# Editing an antibody Fv against a Dehalobacterium ester cyclase

The target was an ester cyclase from Dehalobacterium formicoaceticum: MTIEQNKGVIRDLIEENSVDGIDELCALNFVGHLPYFPVPVGKAEFLEFAKMLFTAFPDLNHDIEFQVAENDIVTSCINVSGTHLGEFKVGENEGIPATGNKVEFYDLLIARMENGKAVEIWAQLDALGLLRQLGAPFLK

The starting antibody Fv was: VH: EVQLQQSGPDLVKPGASVKISCKTSGYTITDYSMHWVKQSHGKSLEWIGGIRKGGRRTSYNQKFKDKATMTVDKSSSTGYMELRSLTSEDSAVYYCTRDGDDKGMKNIFAYWGQGTLVTVSS VL: DIQMTQTTSSLSASLGDRVTITCSASQGNINQLNWYQQKPDGTVKLLIYYVSILYSGVPSRFSGSGSGTDYSLTISNLEPEDIATYYCQQTFSYPMTFGGGTKLEIK

The site had an acidic, largely helical patch comprising target D12, E15, E16, D20 and E24. Another part ran from helical K51, F54 and T55 into loops carrying P58, D59 and L85. Initially, basic residues in heavy-chain CDR-H2 faced the acidic patch, while the light-chain loops lay mostly over the other part.

Every structure and every change in binding described here was predicted by computer, and none was measured at the bench. Numbering is sequential along each chain and follows no antibody scheme.

## Step 1: Light-chain Y50V

Light-chain Y50V, in CDR-L2, was favored by the calculation over the starting design and was kept. The tyrosine had rested against target P58, and valine did the same. A small aliphatic group was apparently enough for the nonpolar proline ring, although the unchanged contact did not explain the gain.

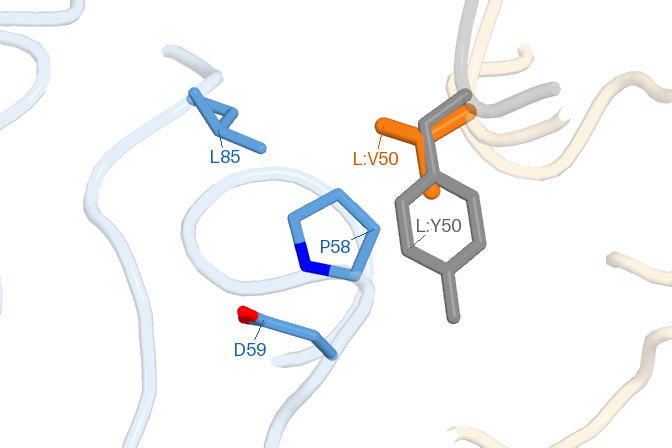
Light-chain Y50V near target P58, D59 and L85, with the old side chain gray, the new one orange and target residues blue. Throughout, dashed lines are the polar contacts of just the one model drawn; the text goes by what most predictions agree on, which may be fewer bonds.

## Step 2: Heavy-chain D101E + light-chain V50A

The calculation strongly favored heavy-chain D101E + light-chain V50A, and both were carried forward. Position 101, in CDR-H3, had no lasting target contact with either side chain. Alanine at 50 still met target P58.

The gains appeared in CDR-L1. Light-chain N29 formed a backbone hydrogen bond to target T55, light-chain N31 settled against target P58, and light-chain Q32 hydrogen-bonded to that proline's backbone. Heavy-chain M105 lost contact with target D59. The smaller alanine may have let the light chain sit closer, but neither edit was tested alone.

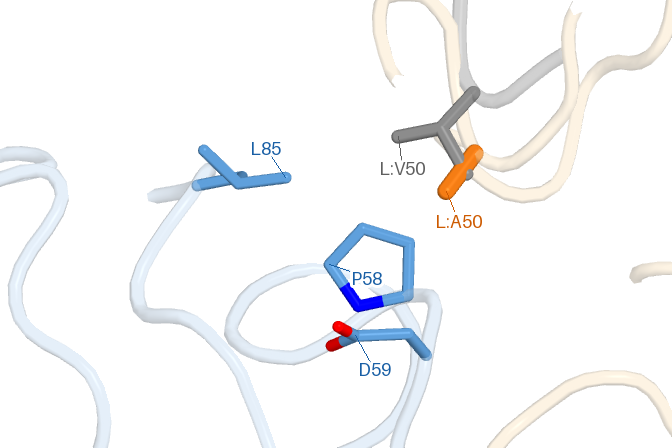
Light-chain V50A near target P58, D59 and L85.

## Step 3: Heavy-chain R52Q + R57K

Heavy-chain R52Q + R57K, both in CDR-H2, was strongly disfavored against the best design so far. R52 had leaned on target E16, which glutamine only grazed. Lysine at 57 kept the salt bridges to target E16 and E24 and the contact with D12, but lost L25. New contacts from heavy-chain K53 to target E15 and light-chain Y94 to target E16 did not compensate. The cost could have come from losing a positive charge at 52, arginine's reach at 57, or both.

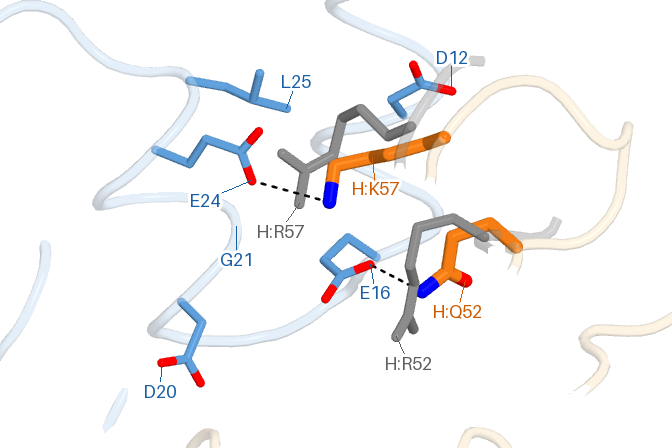
Heavy-chain R52Q + R57K near target D12, E16, D20, E24 and L25.

## Step 4: Light-chain F92Y + Y94E

In CDR-L3, light-chain F92Y + Y94E was disfavored and dropped. F92 had lain against target K51 and F54, whereas tyrosine only brushed them and D20. Glutamate at 94 stayed on target D20 and gained a backbone hydrogen bond to it, but brought like charges together. Light-chain N29 and N31 also lost contacts with target T55, while heavy-chain K53 and R56 gained contacts with target E15 and G8, respectively. Looser packing and repulsion were both plausible causes.

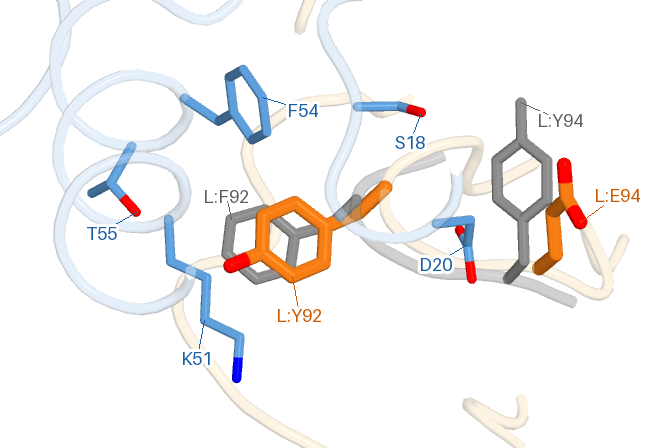
Light-chain F92Y + Y94E near target D20, K51, F54 and T55.

## Step 5: Light-chain A50L

The calculation disfavored light-chain A50L, so alanine stayed. Leucine reached target D59 as well as P58, but light-chain I53 lost its packing against target D59, and light-chain N31 its packing against target T55. Together with the tyrosine and valine results, this suggested that bulk at 50 interfered with the fit of neighboring residues.

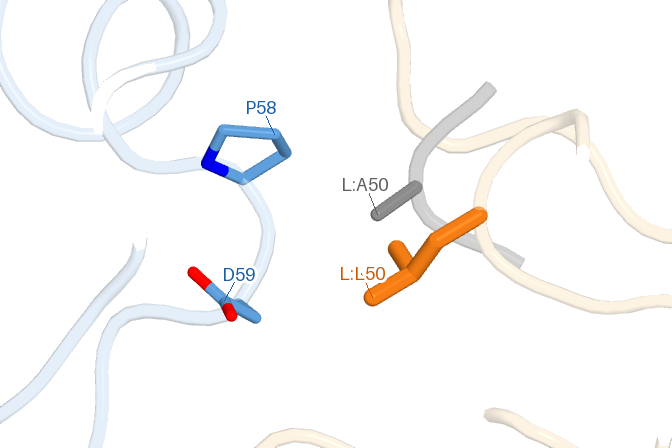
Light-chain A50L beside target P58 and D59.

## Step 6: Heavy-chain R52K + light-chain I30L

Heavy-chain R52K + light-chain I30L was strongly disfavored, and neither was kept. The lysine still met target E16 and added a salt bridge to D20. In CDR-L1, leucine lost the faint contact that isoleucine had with target F54 and T55.

The pose shifted, returning heavy-chain M105 to target D59. Light-chain N29 and N31 lost their hydrogen bonds to target T55, and N31 also left target P58. That disruption probably outweighed the new salt bridge, though either edit could have caused it.

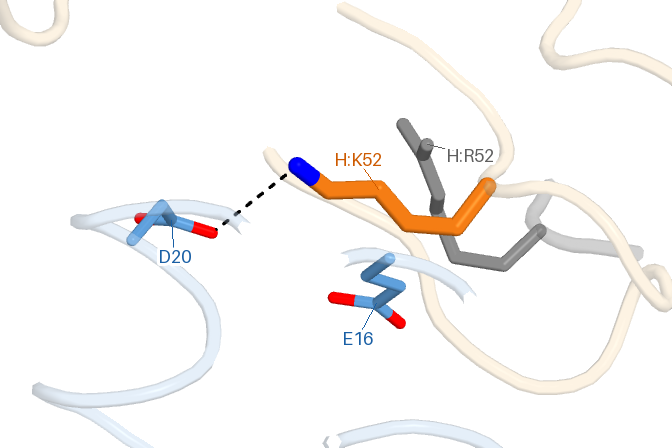
Heavy-chain R52K beside target E16 and D20.

## Step 7: Light-chain Q32R + Y94F

Light-chain Q32R + Y94F was favored by the calculation and became the best design so far. Arginine preserved the packing against target P58 and the hydrogen bond to its backbone, while also reaching target F54 and the backbone of N17. Its long side chain can lie along nonpolar surfaces while its tip donates hydrogen bonds to carbonyls. Phenylalanine at 94 remained against target D20 and gained a backbone hydrogen bond to it, so the tyrosine hydroxyl seemed dispensable. The credit could not be divided between the edits.

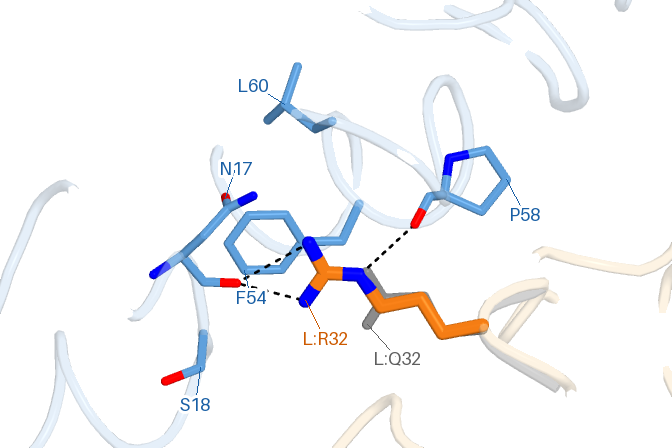
Light-chain Q32R near target N17, S18, F54, P58 and L60.

## Step 8: Light-chain N31K

The single edit light-chain N31K was strongly disfavored. Asparagine had hydrogen-bonded to the backbones of target T55 and L85 while nestling against T55 and P58. With lysine, the Fv shifted, the new side chain paired with target E24, and heavy-chain R57 lost its salt bridge to target D12. A short, neutral amide apparently fitted the original spot in a way that a long cation could not.

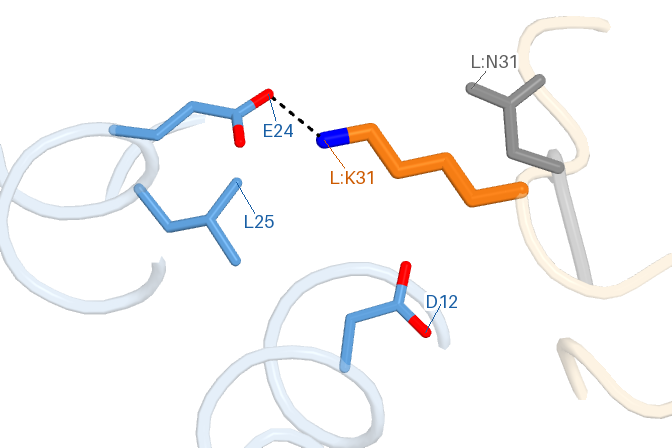
Light-chain N31K near target D12, E24 and L25, with the old binder laid onto the new pose.

## Step 9: Light-chain N29L + Y49H

The calculation disfavored light-chain N29L + Y49H by a wide margin. Position 29 lost its backbone hydrogen bond to target T55, and framework position 49 lost a marginal contact with target D59. Light-chain I30 gained packing against target K51 and F54, as did light-chain F92 against target V19. However, light-chain N31 lost its packing against target T55 and its bond to L85, and light-chain R32 lost its bond to target P58. CDR-L1 seemed to have exchanged well-placed hydrogen bonds for less useful packing.

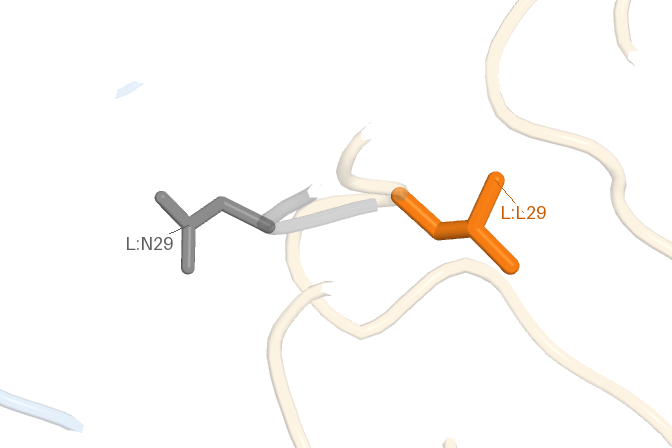
Light-chain N29L, with the old binder laid onto the new pose and no target residue close enough to draw.

## Step 10: Light-chain F92K

Light-chain F92K was strongly disfavored by the calculation. The phenyl ring had sat against target K51 and F54, and the variant could not be placed reliably on the target. There were thus no new contacts to interpret, but removing an aromatic surface and putting a positive charge beside target K51 were both likely liabilities.

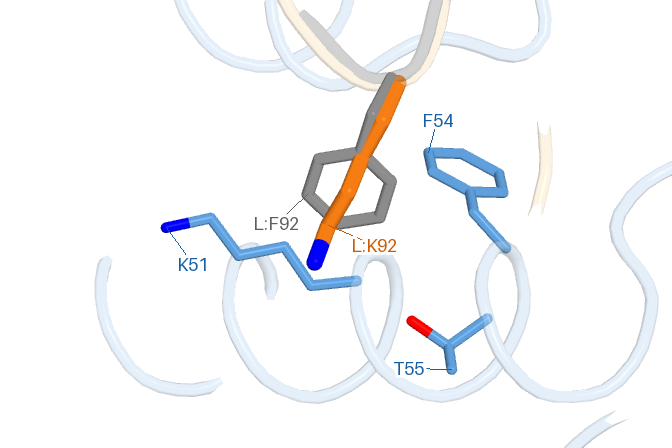
Light-chain F92K laid onto the earlier design's pose, near target K51, F54 and T55.

## Step 11: Heavy-chain R57D + light-chain S52P

Heavy-chain R57D + light-chain S52P was heavily disfavored. R57 had formed salt bridges with target D12, E16 and E24 and touched L25, while S52, in CDR-L2, had only skimmed target L85. The variant's placement was uncertain. An aspartate among those acids would be expected to repel them, although proline might also have distorted CDR-L2.

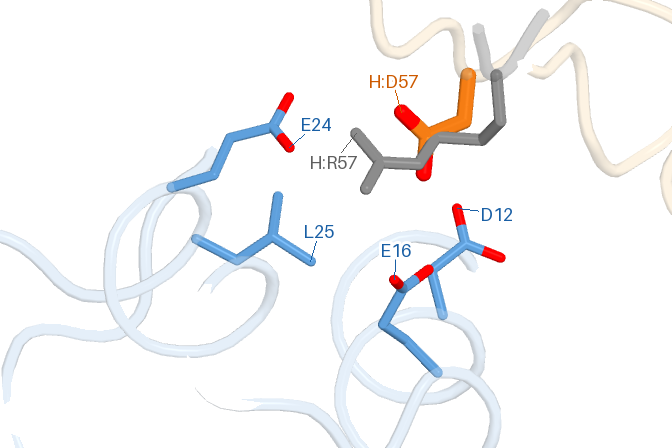
Heavy-chain R57D with target D12, E16, E24 and L25.

## Step 12: Heavy-chain D102T

The calculation was essentially indifferent to heavy-chain D102T, and the best design so far kept its aspartate. Neither residue made a persistent target contact from this CDR-H3 position, which probably explained the tolerance.

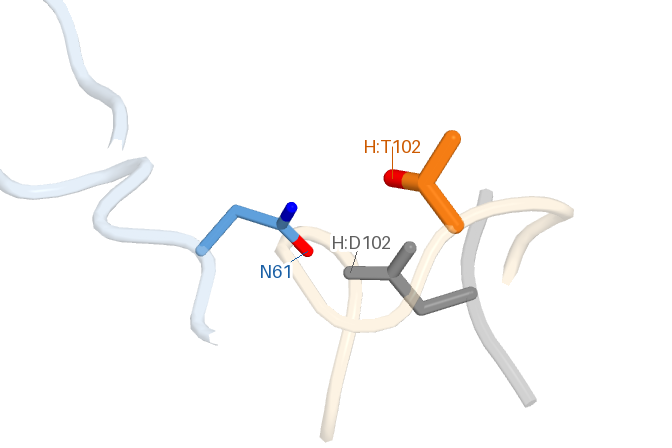
Heavy-chain D102T with target N61.

## Step 13: Light-chain N29S

Light-chain N29S came out about even and was not adopted. Serine preserved the backbone hydrogen bond to target T55. Such a bond need not depend on a particular side chain, though its loss in step 9 left open whether a larger nonpolar residue could serve.

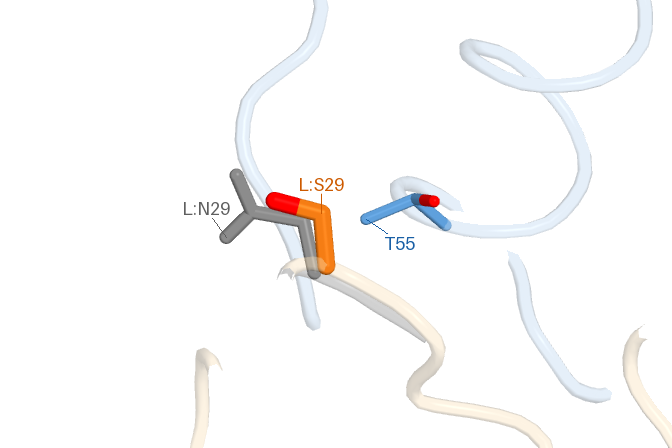
Light-chain N29S beside target T55.

## Step 14: Light-chain F92Y + F94N

The pair light-chain F92Y + F94N was disfavored. Tyrosine held on to target K51 but lost F54, while asparagine retained both the packing and the backbone hydrogen bond at target D20. As in step 4, tyrosine at 92 coincided with poorer contact to target F54. That hinted at a poorly accommodated hydroxyl, but position 94 had changed on both occasions.

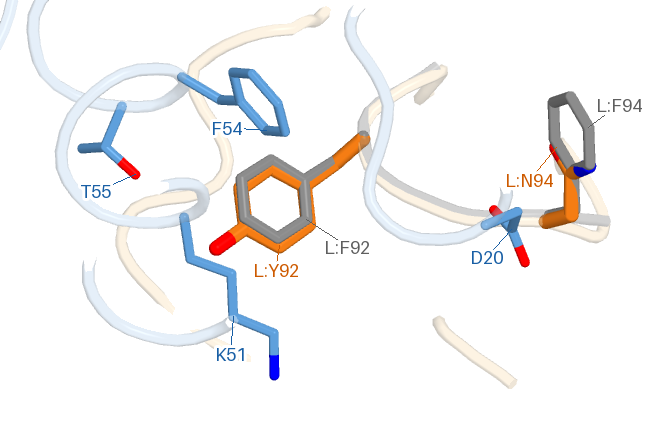
Light-chain F92Y + F94N near target D20, K51, F54 and T55.

## Step 15: Heavy-chain R57N + light-chain Y49S

The calculation strongly disfavored heavy-chain R57N + light-chain Y49S and produced no dependable arrangement of the complex. Asparagine lacked the charge and length to reproduce arginine's salt bridges, making it the likelier cause. Light-chain Y49 had only grazed target D59, but a role in supporting the nearby loops could not be excluded.

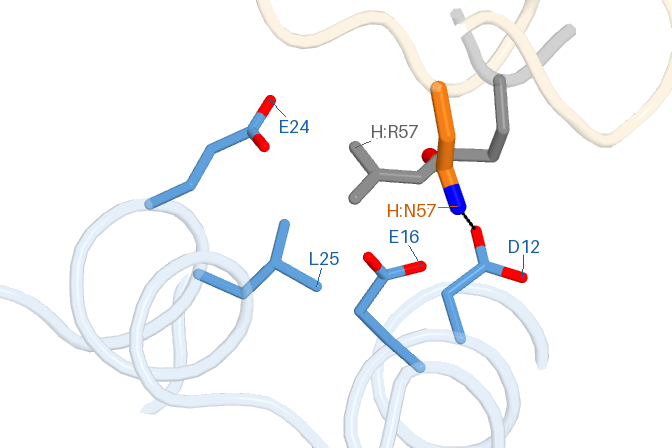
Heavy-chain R57N with target D12, E16, E24 and L25.

## Step 16: Heavy-chain R57A + light-chain N31F

Heavy-chain R57A + light-chain N31F was strongly disfavored, with no trustworthy placement on the target. Alanine removed the charge facing the acidic patch, and phenylalanine removed the amide that had bonded to the backbones of target T55 and L85. Either loss might have been enough.

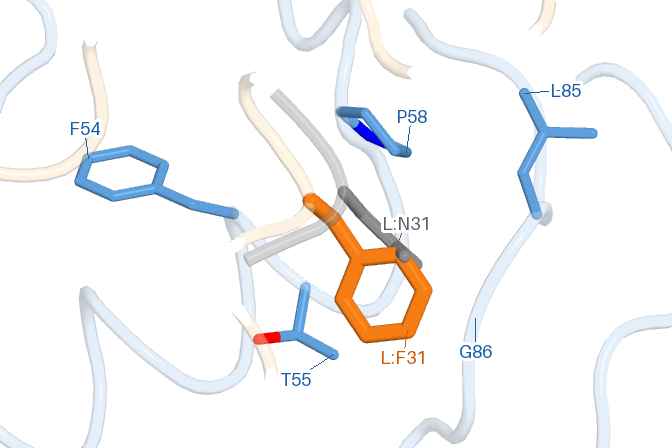
Light-chain N31F with target F54, T55, P58, L85 and G86.

## The final design and what the target wants

The overall best came from step 7 and was strongly favored over the start. It carried heavy-chain D101E and light-chain Q32R + Y50A + Y94F, and its interface was predicted with confidence.

Its sequence was: VH: EVQLQQSGPDLVKPGASVKISCKTSGYTITDYSMHWVKQSHGKSLEWIGGIRKGGRRTSYNQKFKDKATMTVDKSSSTGYMELRSLTSEDSAVYYCTRDGEDKGMKNIFAYWGQGTLVTVSS VL: DIQMTQTTSSLSASLGDRVTITCSASQGNINRLNWYQQKPDGTVKLLIYAVSILYSGVPSRFSGSGSGTDYSLTISNLEPEDIATYYCQQTFSFPMTFGGGTKLEIK

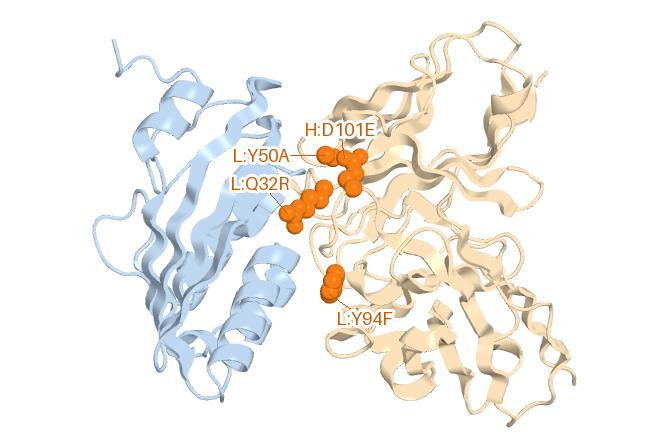
The whole final complex, with the target pale blue, the binder pale orange and side chains that differ from the start as orange spheres.

At the acidic patch, the predictions favored long, basic side chains in CDR-H2. Heavy-chain R57 paired with target D12, E16 and E24, and heavy-chain R52 with target D12 and E16. Every variant replacing either arginine fared far worse, even with lysine, though each carried a second edit. Heavy-chain K53 and R56 added salt bridges but were never varied.

Around target K51 to P58, the predictions favored a short amide at light-chain 31 for bonding to the target backbone, and phenylalanine at light-chain 92 against target K51 and F54. They also favored a small nonpolar residue at light-chain 50 and, as a pair, arginine at light-chain 32 with phenylalanine at 94. Serine at light-chain 29 and threonine at heavy-chain 102 were tolerated.

The predictions argued against lysine at light-chain 31 or 92 and bulk at light-chain 50. Less directly, they argued against tyrosine at light-chain 92 and acids facing the acidic patch. New contacts did not rescue any variant that lost CDR-L1 hydrogen bonds to the target.